# Designing an antibody Fv against a phage gp6-like head-tail connector protein

Target, a phage gp6-like head-tail connector protein from Bacillota: MSSADVLVECKRGMDIPDDNTEFDGVLSQKIMIVKAFARGAGVSDAMLADDLGIGMIVLGVSDLWNQESGEVKFSSAFQLFLNQLAIRSRG

Starting Fv, with heavy (HC) and light (LC) chains each numbered sequentially: VH: QVQLQQSGPELVKPGASVKMSCKASGYTSTVRGIGWVKQRTGQGLEWIGEIFPHYGLSYYNEKFKDKATLTADKSSNTAYMQLSSLTSEDSAVYFCAREHYKTRFALLYWGQGTTVTVSS VL: DIELTQSPASLSASVGETVTITCRASGNLNGYLAWYQQKQGKSPQLLVYKASNLLDGVPSRFSGSGSGTQYSLKINSLQPEDFGSYYCQHEGYSGPLTFGGGTKLEIK

A model of the two together, with the target as the first chain:
């Protein structure tokens, strides 16, 4: 259960200091979007809380960072993580 | 500053295997993987695959799935690539490289390259 | 898989000239195209990402442009340090990272 603070992990993944709260709102919104996308692909809540799930969320948030209007692009790496988590969610 | 340090040059015989390393330092995020790129003398760049050292997950260009094996040691933040059943076509410089979220879908950090020479 | 075709394959130019290198894609890249410079014996260095964004520290005489399937790298007023090889690159959703064949820029 080391997934207590996905927001902090997202900040670390983007070189934002832990105590800098300037982007907390935007990051929380993007975290919710990535989680919703993953649930739609069959990822369970248990797997979202797993270390691999946290890694997927951080990667997805970073993929959405500074995205231009009207276009959403997730990386091939994100797809790898998503597929693995979806498979593990069925077991 | 992120640095990718690669192992030294390799002179190997046909049919053998070689294993090279890429150690990441100066940036400790585990989310971005280490990619591998091949460049034959006088030729362009080919992407081989990518490994995520923290997670042990790897993703390959289909062309290289039977040639290259990517592994990692997460405690030392080091990625490894093994090339098997070497032929003269495998003589090349092999780079490791890493994306950054600021330069979306582009390889910002590059190692210095490992030269592999396969001699008969 | 997306194919990237660079032209010209080689180019001779003098210091002070302006040159343009092109990269044509087999499908729409939606602007996700990067440019790299590689000097002989060295690793590639990122110049431009997302078609037109110049990496910090890259001289302003470099500029990228394009959309869809057609992209260009322009180098104004060439300097001696600009000679080398240039590559374009794209990453798709599920395909491999793809590089162009390269353009060798030589001093005339």
């Amino acid at each position: 259960m080391s997934s207590a603070d996905v927001l902090v992990e997202c900040k670390r993944g983007m070189d934002i200091p832990d105590d800098n709260t300037e982007f907390d709102g935007v990051l929380s919104q993007k975290i919710m979007i990535v989680k919703a996308f993953a649930r739609g692909a069959g990822v369970s809540d248990a797997m979202l809380a797993d270390d691999l799930g946290i890694g997927m969320i951080v990667l997805g948030v970073s993929d959405l960072w500074n995205q231009e209007s009207g276009e959403v692009k997730f990386s091939s790496a994100f797809q790898l993580f998503l597929n693995q988590l979806a498979i593990r969610s069925r077991g | 500053q992120v640095q990718l340090q690669q192992s030294g040059p390799e002179l190997v015989k046909p049919g053998a295997s070689v294993k090279m390393s890429c150690k990441a330092s100066g940036y400790t995020s585990t989310v971005r993987g280490i990619g591998w790129v091949k460049q034959r003398t006088g030729q362009g760049l080919e992407w081989i695959g990518e490994i995520f050292p923290h997670y042990g997950l790897s993703y390959y260009n289909e062309k290289f799935k039977d040639k290259a094996t990517l592994t990692a040691d997460k405690s030392s933040n080091t990625a490894y690539m093994q090339l098997s059943s070497l032929t003269s076509e495998d003589s090349a410089v092999y780079f490791c490289a890493r994306e950054h979220y600021k330069t979306r879908f582009a390889l910002l950090y590059w190692g210095q390259g490992t030269t592999v020479t396969v001699s008969s | 898989d997306i194919e990237l075709t660079q032209s010209p394959a080689s180019l001779s130019a003098s210091v002070g000239e302006t040159v343009t290198i092109t990269c044509r894609a087999s499908g729409n890249l939606n602007g996700y195209l990067a440019w790299y410079q590689q000097k002989q014996g060295k690793s590639p260095q990122l110049l431009v990402y997302k078609a037109s964004n110049l990496l910090d520290g890259v001289p302003s005489r470099f500029s990228g442009s394009g959309s869809g399937t057609q992209y260009s790298l322009k180098i104004n007023s060439l300097q001696p340090e600009d000679f080398g090889s240039y590559y374009c690159q794209h990453e798709g959703y599920s395909g491999p990272l793809t590089f162009g064949g390269g353009t060798k820029l030589e001093i005339k």

All structures and outcomes here are computed predictions, and none has been measured.

## Round 1

Problem: Is mutating HC tyrosine 101 to lysine expected to keep, gain or lose binding to the target?

Solution: It is likely to lose binding, so the starting design remains the running best. HC Tyr101, in CDR-H3, lies against target Met14 and Trp65 and hydrogen-bonds to the Met14 backbone. Lysine yields no reliable pose, perhaps because its charge suits these hydrophobic neighbours poorly.

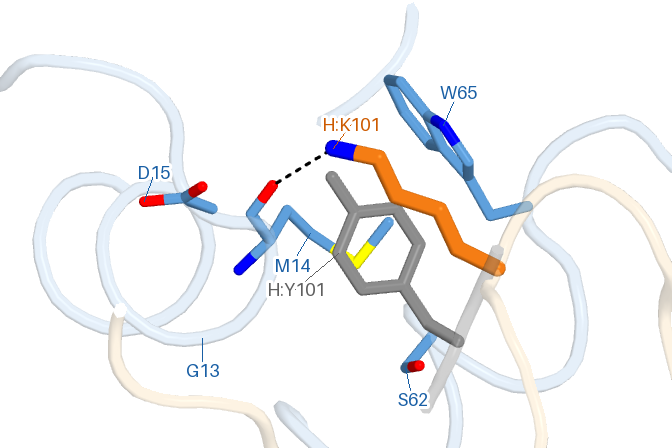
HC tyrosine 101 (gray) to lysine (orange), with target residues including Met14 and Trp65 in blue. Each close-up shows one of several predicted models, with close polar atoms joined by dashes; the description keeps to bonds found in a majority of the models.

## Round 2

Problem: In the model, does HC valine 31 to leucine tighten or loosen the complex?

Solution: It loosens the modelled complex and is dropped. HC Val31, in CDR-H1, rests on the target's helical Val58 and Leu59. With leucine, the binder cannot be placed confidently. Both side chains are hydrophobic, so size or shape may be the obstacle.

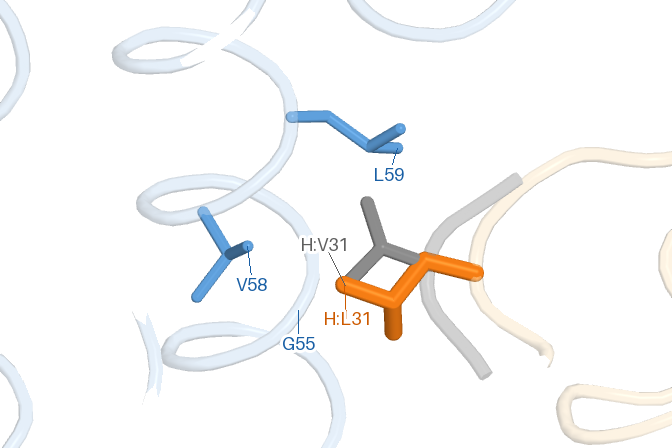
HC valine 31 to leucine, beside target Gly55, Val58 and Leu59.

## Round 3

Problem: Does HC tyrosine 55 to asparagine weaken or strengthen predicted binding?

Solution: It weakens predicted binding and is discarded. In CDR-H2, HC Tyr55 covers target Asp51, Leu52, Gly55 and Phe81. Asparagine gives no dependable pose, plausibly because a small amide cannot cover this largely nonpolar patch.

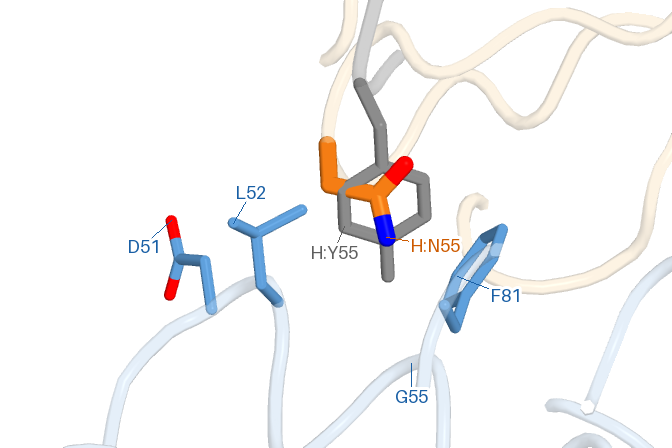
HC tyrosine 55 to asparagine, beside target Asp51, Leu52, Gly55 and Phe81.

## Round 4

Problem: Should we expect HC phenylalanine 105 to tyrosine to keep, gain or lose binding?

Solution: It is likely to gain binding and becomes the running best. HC Phe105, in CDR-H3, packs against target Asp63, Lys73, Phe74 and Ser75, whereas tyrosine only grazes Asp63, Gln67 and Ser75.

Elsewhere, HC His54 gains a hydrogen bond to target Asp51. HC Arg32 loses its packing on target Leu59 and its salt bridge to Asp63, and HC Arg104 leaves target Gln67. A hydroxyl may suit the polar surroundings, but these contacts do not explain the gain.

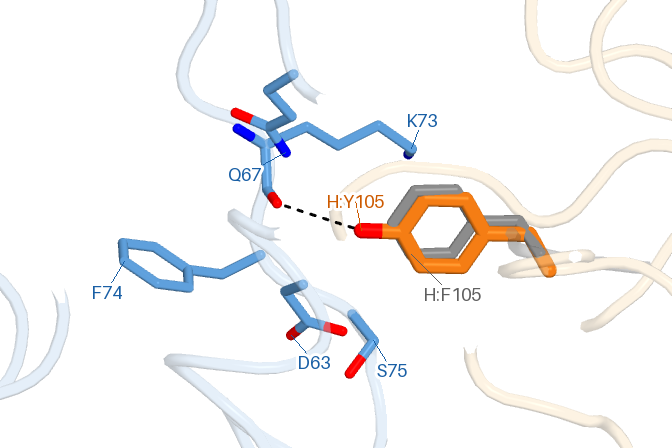
HC phenylalanine 105 to tyrosine, beside target Asp63, Gln67, Lys73, Phe74 and Ser75.

## Round 5

Problem: Does HC serine 58 to threonine tighten or loosen the computed complex?

Solution: It loosens the computed complex, so serine stays. Either residue at this CDR-H2 position only brushes target Leu80, which leaves the loss unexplained.

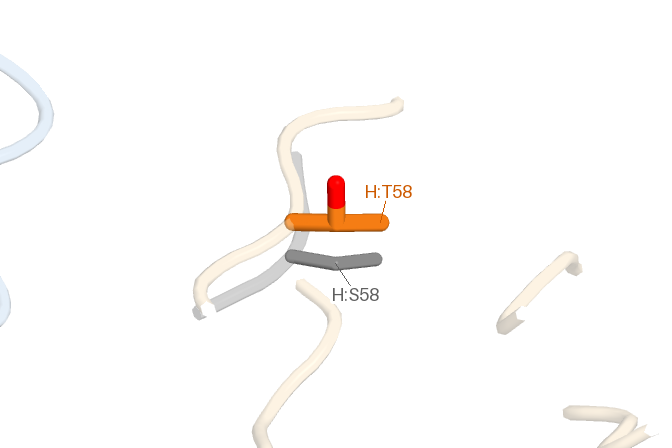
HC serine 58 to threonine, with no target residue near enough to draw.

## Round 6

Problem: Now that HC Tyr105 is in place, does HC tyrosine 55 to asparagine weaken or strengthen predicted binding?

Solution: It greatly weakens predicted binding and is again rejected. The ring still covers target Asp51, Leu52, Gly55 and Phe81 in the running best, and without it the pose is again uncertain. The need for this packing apparently persists.

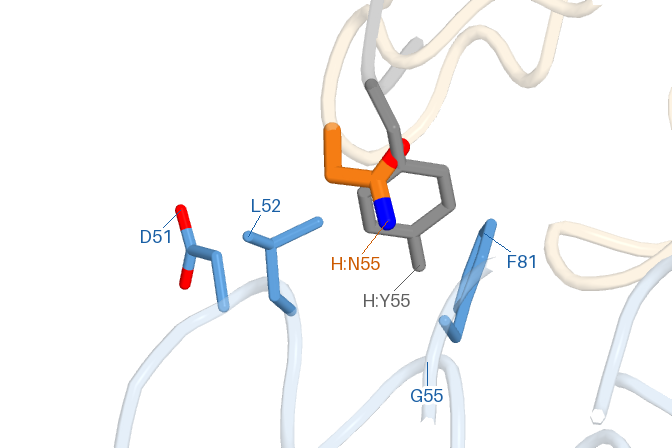
HC tyrosine 55 to asparagine, near target Asp51, Leu52, Gly55 and Phe81.

## Round 7

Problem: Is HC leucine 57 to asparagine expected to keep, gain or lose binding?

Solution: It is likely to lose binding and is set aside. HC Leu57, in CDR-H2, meets target Leu80, Phe81 and Gln84, while asparagine meets Leu52 and Phe81.

HC Tyr59 gains packing on target Phe81 and a hydrogen bond to Gln84, and the HC Tyr101 backbone bonds to target Asn66. However, HC Phe52 loses target Leu80, and HC His54 loses its bond to target Asp51. Placing a polar amide among hydrophobic residues probably costs more than the new contacts repay.

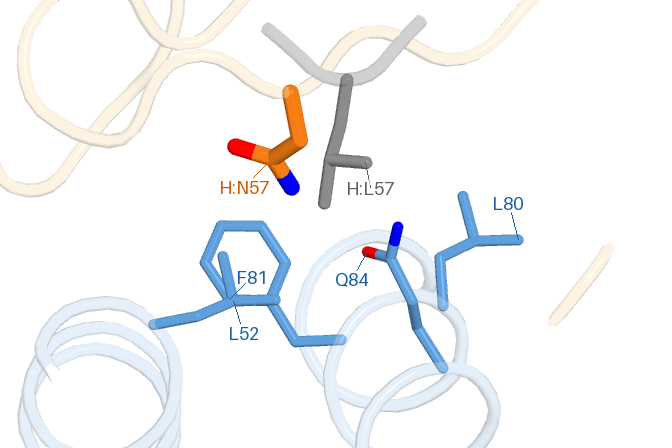
HC leucine 57 to asparagine, beside target Leu52, Leu80, Phe81 and Gln84.

## Round 8

Problem: In the model, does HC tyrosine 101 to leucine tighten or loosen the complex?

Solution: It tightens the modelled complex and is carried forward. Tyrosine packs on target Met14 and bonds to its backbone. Leucine instead sits against target Gly13 and Ser62, hydrogen-bonding to Ser62 through its own backbone.

HC Arg32 trades its bond to target Ser62 for a salt bridge with Asp15. HC His100 gains packing on target Asp15, and HC Lys102 on target Met14. Given the lysine result in round 1, a compact, uncharged side chain seems to help the loop settle.

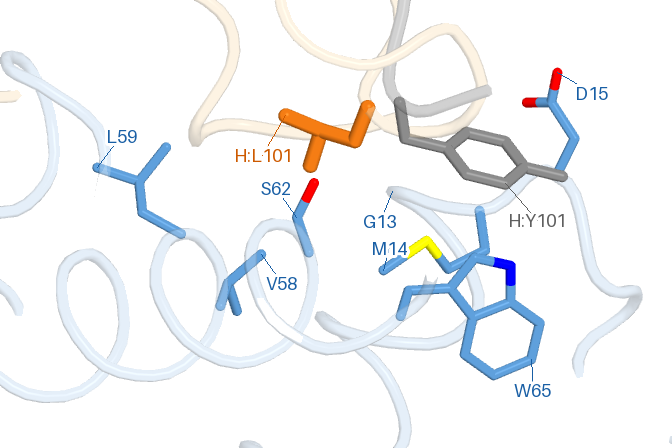
HC tyrosine 101 to leucine, beside target Gly13, Met14, Ser62 and Trp65.

## Round 9

Problem: Does HC lysine 102 to arginine weaken or strengthen predicted binding?

Solution: It strengthens predicted binding, giving a new running best. HC Lys102, in CDR-H3, packs on target Met14 and makes a backbone hydrogen bond to Asn66. Arginine gives up that bond, keeps the packing and bonds to the Met14 backbone. Its longer reach and donor-rich guanidinium group may be what helps.

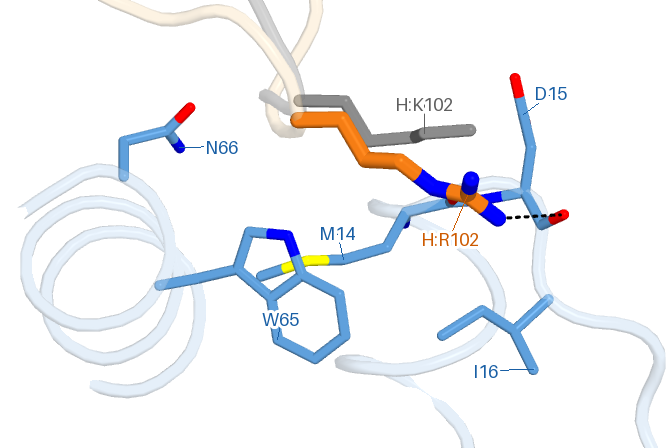
HC lysine 102 to arginine, beside target Met14, Trp65 and Asn66.

## Round 10

Problem: Should we expect HC phenylalanine 52 to threonine to keep, gain or lose binding?

Solution: It is likely to lose a great deal of binding, so phenylalanine stays. HC Phe52, in CDR-H2, nestles among target Leu59, Ala77 and Phe81. Threonine leaves the pose unresolved and is probably too small to span these helical residues.

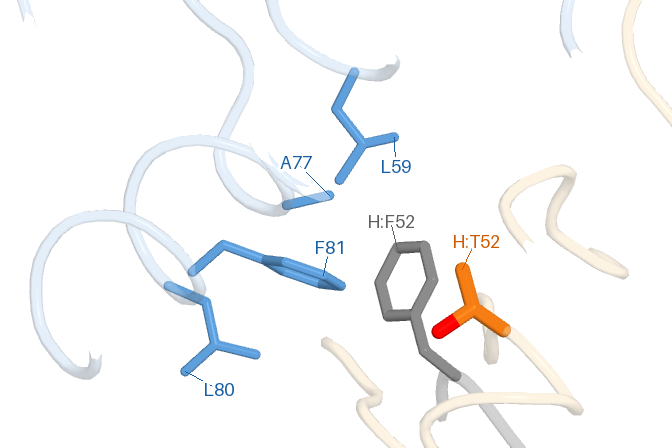
HC phenylalanine 52 to threonine, beside target Leu59, Ala77, Leu80 and Phe81.

## Round 11

Problem: Does LC lysine 50 to methionine tighten or loosen the computed complex?

Solution: It loosens the computed complex and is dropped. LC Lys50, in CDR-L2, hydrogen-bonds to the backbone of target Asn66. Methionine has no side-chain donor and scarcely reaches that residue.

The HC Arg32 salt bridge to target Asp15 also disappears, as do the bonds from HC Leu101 to target Ser62 and from HC Arg102 to target Met14. The lysine may therefore help position the whole Fv.

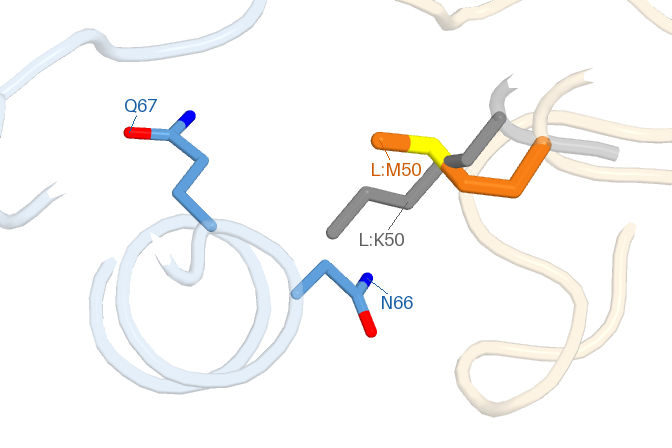
LC lysine 50 to methionine, beside target Asn66 and Gln67.

## Round 12

Problem: Does HC arginine 104 to asparagine weaken or strengthen predicted binding?

Solution: It weakens predicted binding and is not kept. HC Arg104, in CDR-H3, forms a salt bridge with target Asp63 and hydrogen-bonds to Ser62, Ser75, Asn66 and the Leu59 backbone. Asparagine retains only packing on Asn66. HC Tyr105 gains target Ser75, while HC Phe52 loses target Leu59. A short, neutral side chain apparently cannot sustain this polar network.

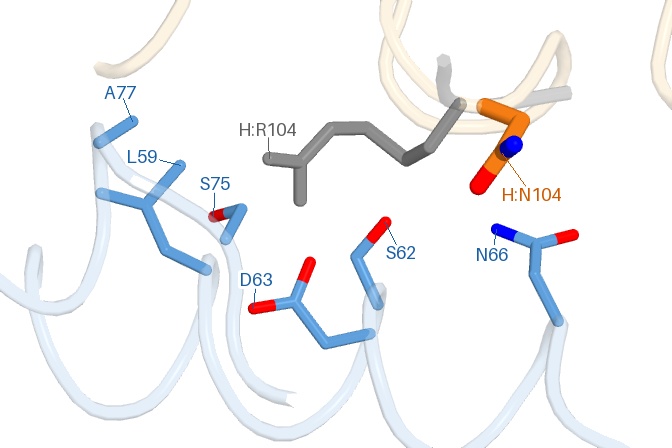
HC arginine 104 to asparagine, beside target Leu59, Ser62, Asp63, Asn66 and Ser75.

## Round 13

Problem: Is LC tyrosine 93 to arginine expected to keep, gain or lose binding?

Solution: It is likely to keep about the same binding, and the running best stands. Both residues at this CDR-L3 position pack on target Lys73 and bond to Ser76 through their backbone. Arginine adds a backbone-to-backbone bond with Ser76, to no evident benefit. The shared contacts probably do not depend on the side chain's tip.

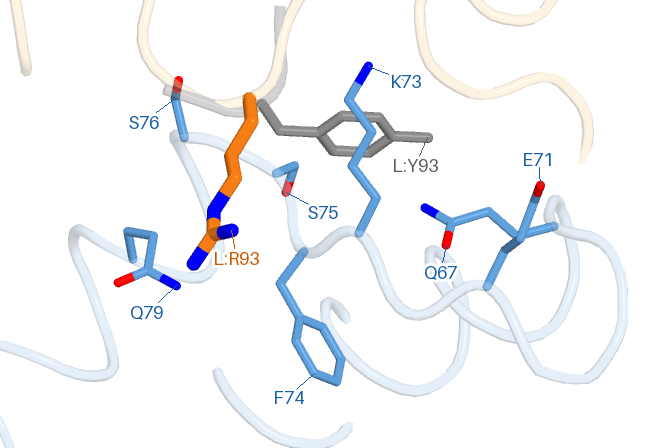
LC tyrosine 93 to arginine, beside target Lys73, Phe74 and Ser76.

## Round 14

Problem: In the model, does HC tyrosine 55 to arginine tighten or loosen the complex?

Solution: It loosens the modelled complex sharply and is discarded. Although arginine could in principle pair with target Asp51, no trustworthy pose emerges. Together with the asparagine results, this suggests that the ring's packing on target Leu52, Gly55 and Phe81 is what matters.

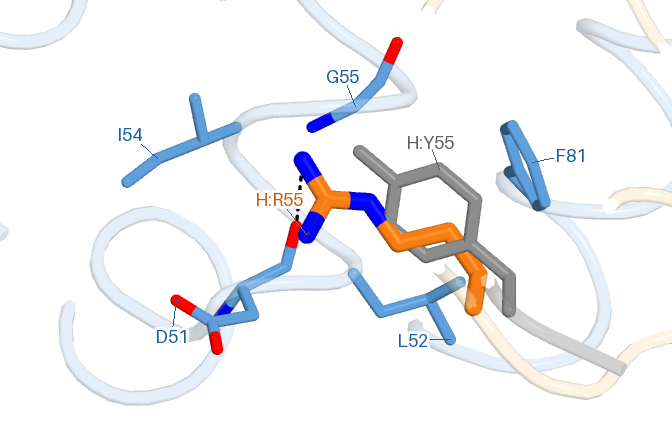
HC tyrosine 55 to arginine, beside target Asp51, Leu52, Gly55 and Phe81.

## Round 15

Problem: Does HC phenylalanine 52 to isoleucine weaken or strengthen predicted binding?

Solution: It greatly weakens predicted binding and is rejected. As with threonine, the binder cannot be reliably placed. Hydrophobicity alone seems insufficient, and bridging target Leu59, Ala77 and Phe81 may take a broad, flat ring.

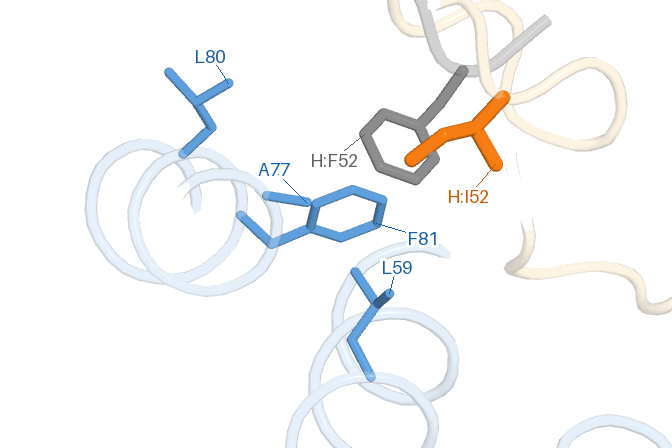
HC phenylalanine 52 to isoleucine, beside target Leu59, Ala77, Leu80 and Phe81.

## Round 16

Problem: Should we expect HC arginine 102 to tyrosine to keep, gain or lose binding?

Solution: It is likely to lose much of its binding, so arginine stays. Tyrosine forfeits both the packing and the hydrogen bond at target Met14, and only skims Asn66. HC Arg104 also loses its bond to target Ser62, though HC Tyr105 gains packing on target Ser75. A rigid ring seems unable to reach where flexible lysine and arginine do.

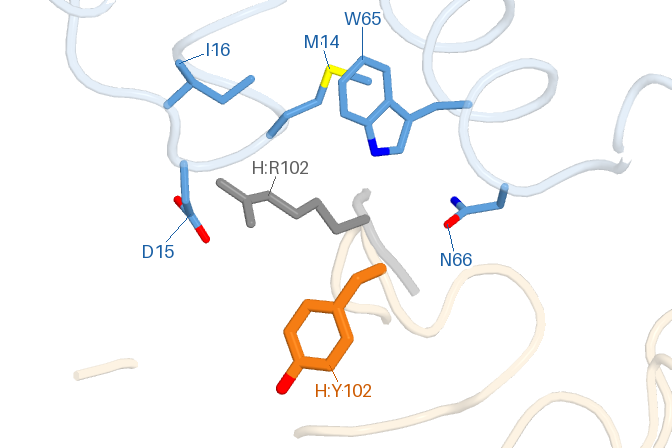
HC arginine 102 to tyrosine, beside target Met14, Trp65 and Asn66.

## Round 17

Problem: Does LC tyrosine 93 to phenylalanine tighten or loosen the computed complex?

Solution: It tightens the computed complex and becomes the running best. The backbone bond to target Ser76 is lost, but the ring extends its packing from Lys73 to Gln67 and Phe74. Lacking the polar tip of tyrosine or arginine, phenylalanine may settle more closely here.

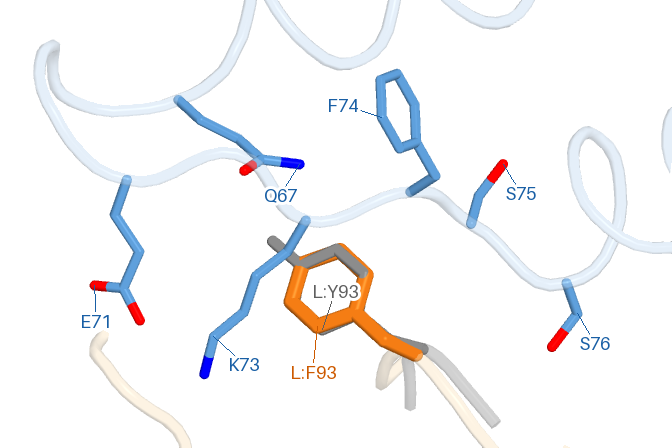
LC tyrosine 93 to phenylalanine, beside target Gln67, Lys73, Phe74 and Ser76.

## The resulting design

The best design overall carries HC tyrosine 101 to leucine, HC lysine 102 to arginine, HC phenylalanine 105 to tyrosine and LC tyrosine 93 to phenylalanine. It is predicted to bind far better than the start, with a confidently modelled interface.

Final sequence: VH: QVQLQQSGPELVKPGASVKMSCKASGYTSTVRGIGWVKQRTGQGLEWIGEIFPHYGLSYYNEKFKDKATLTADKSSNTAYMQLSSLTSEDSAVYFCAREHLRTRYALLYWGQGTTVTVSS VL: DIELTQSPASLSASVGETVTITCRASGNLNGYLAWYQQKQGKSPQLLVYKASNLLDGVPSRFSGSGSGTQYSLKINSLQPEDFGSYYCQHEGFSGPLTFGGGTKLEIK

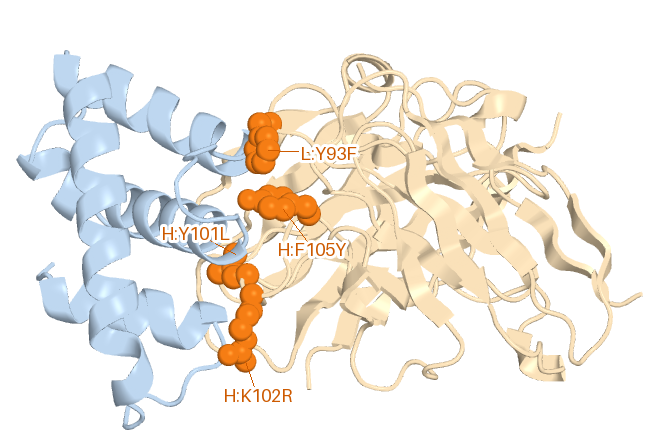
The final complex, with the target pale blue, the binder pale orange and the mutated side chains as orange spheres.

## What this target wants

On the target's hydrophobic helical surface, around Leu52, Leu59, Leu80 and Phe81, the predictions favor aromatic HC Phe52 and Tyr55, flanked by nonpolar HC Leu57 and small HC Val31.

Around target Ser62, Asp63 and Asn66, they favor hydrogen-bond donors. HC Arg104 supplies the salt bridge, LC Lys50 binds the target backbone, and HC Tyr105 bonds to target Asp63 and Gln67 in the final model. Near target Gly13 and Met14, they prefer compact HC Leu101 beside long, flexible HC Arg102. Against target Lys73 and Phe74, they prefer the plain ring of LC Phe93.

The predictions argue against replacing the CDR-H2 rings, making HC 57 polar, enlarging HC 31 or HC 58, putting lysine at HC 101, or removing the basic side chains at HC 102, HC 104 and LC 50.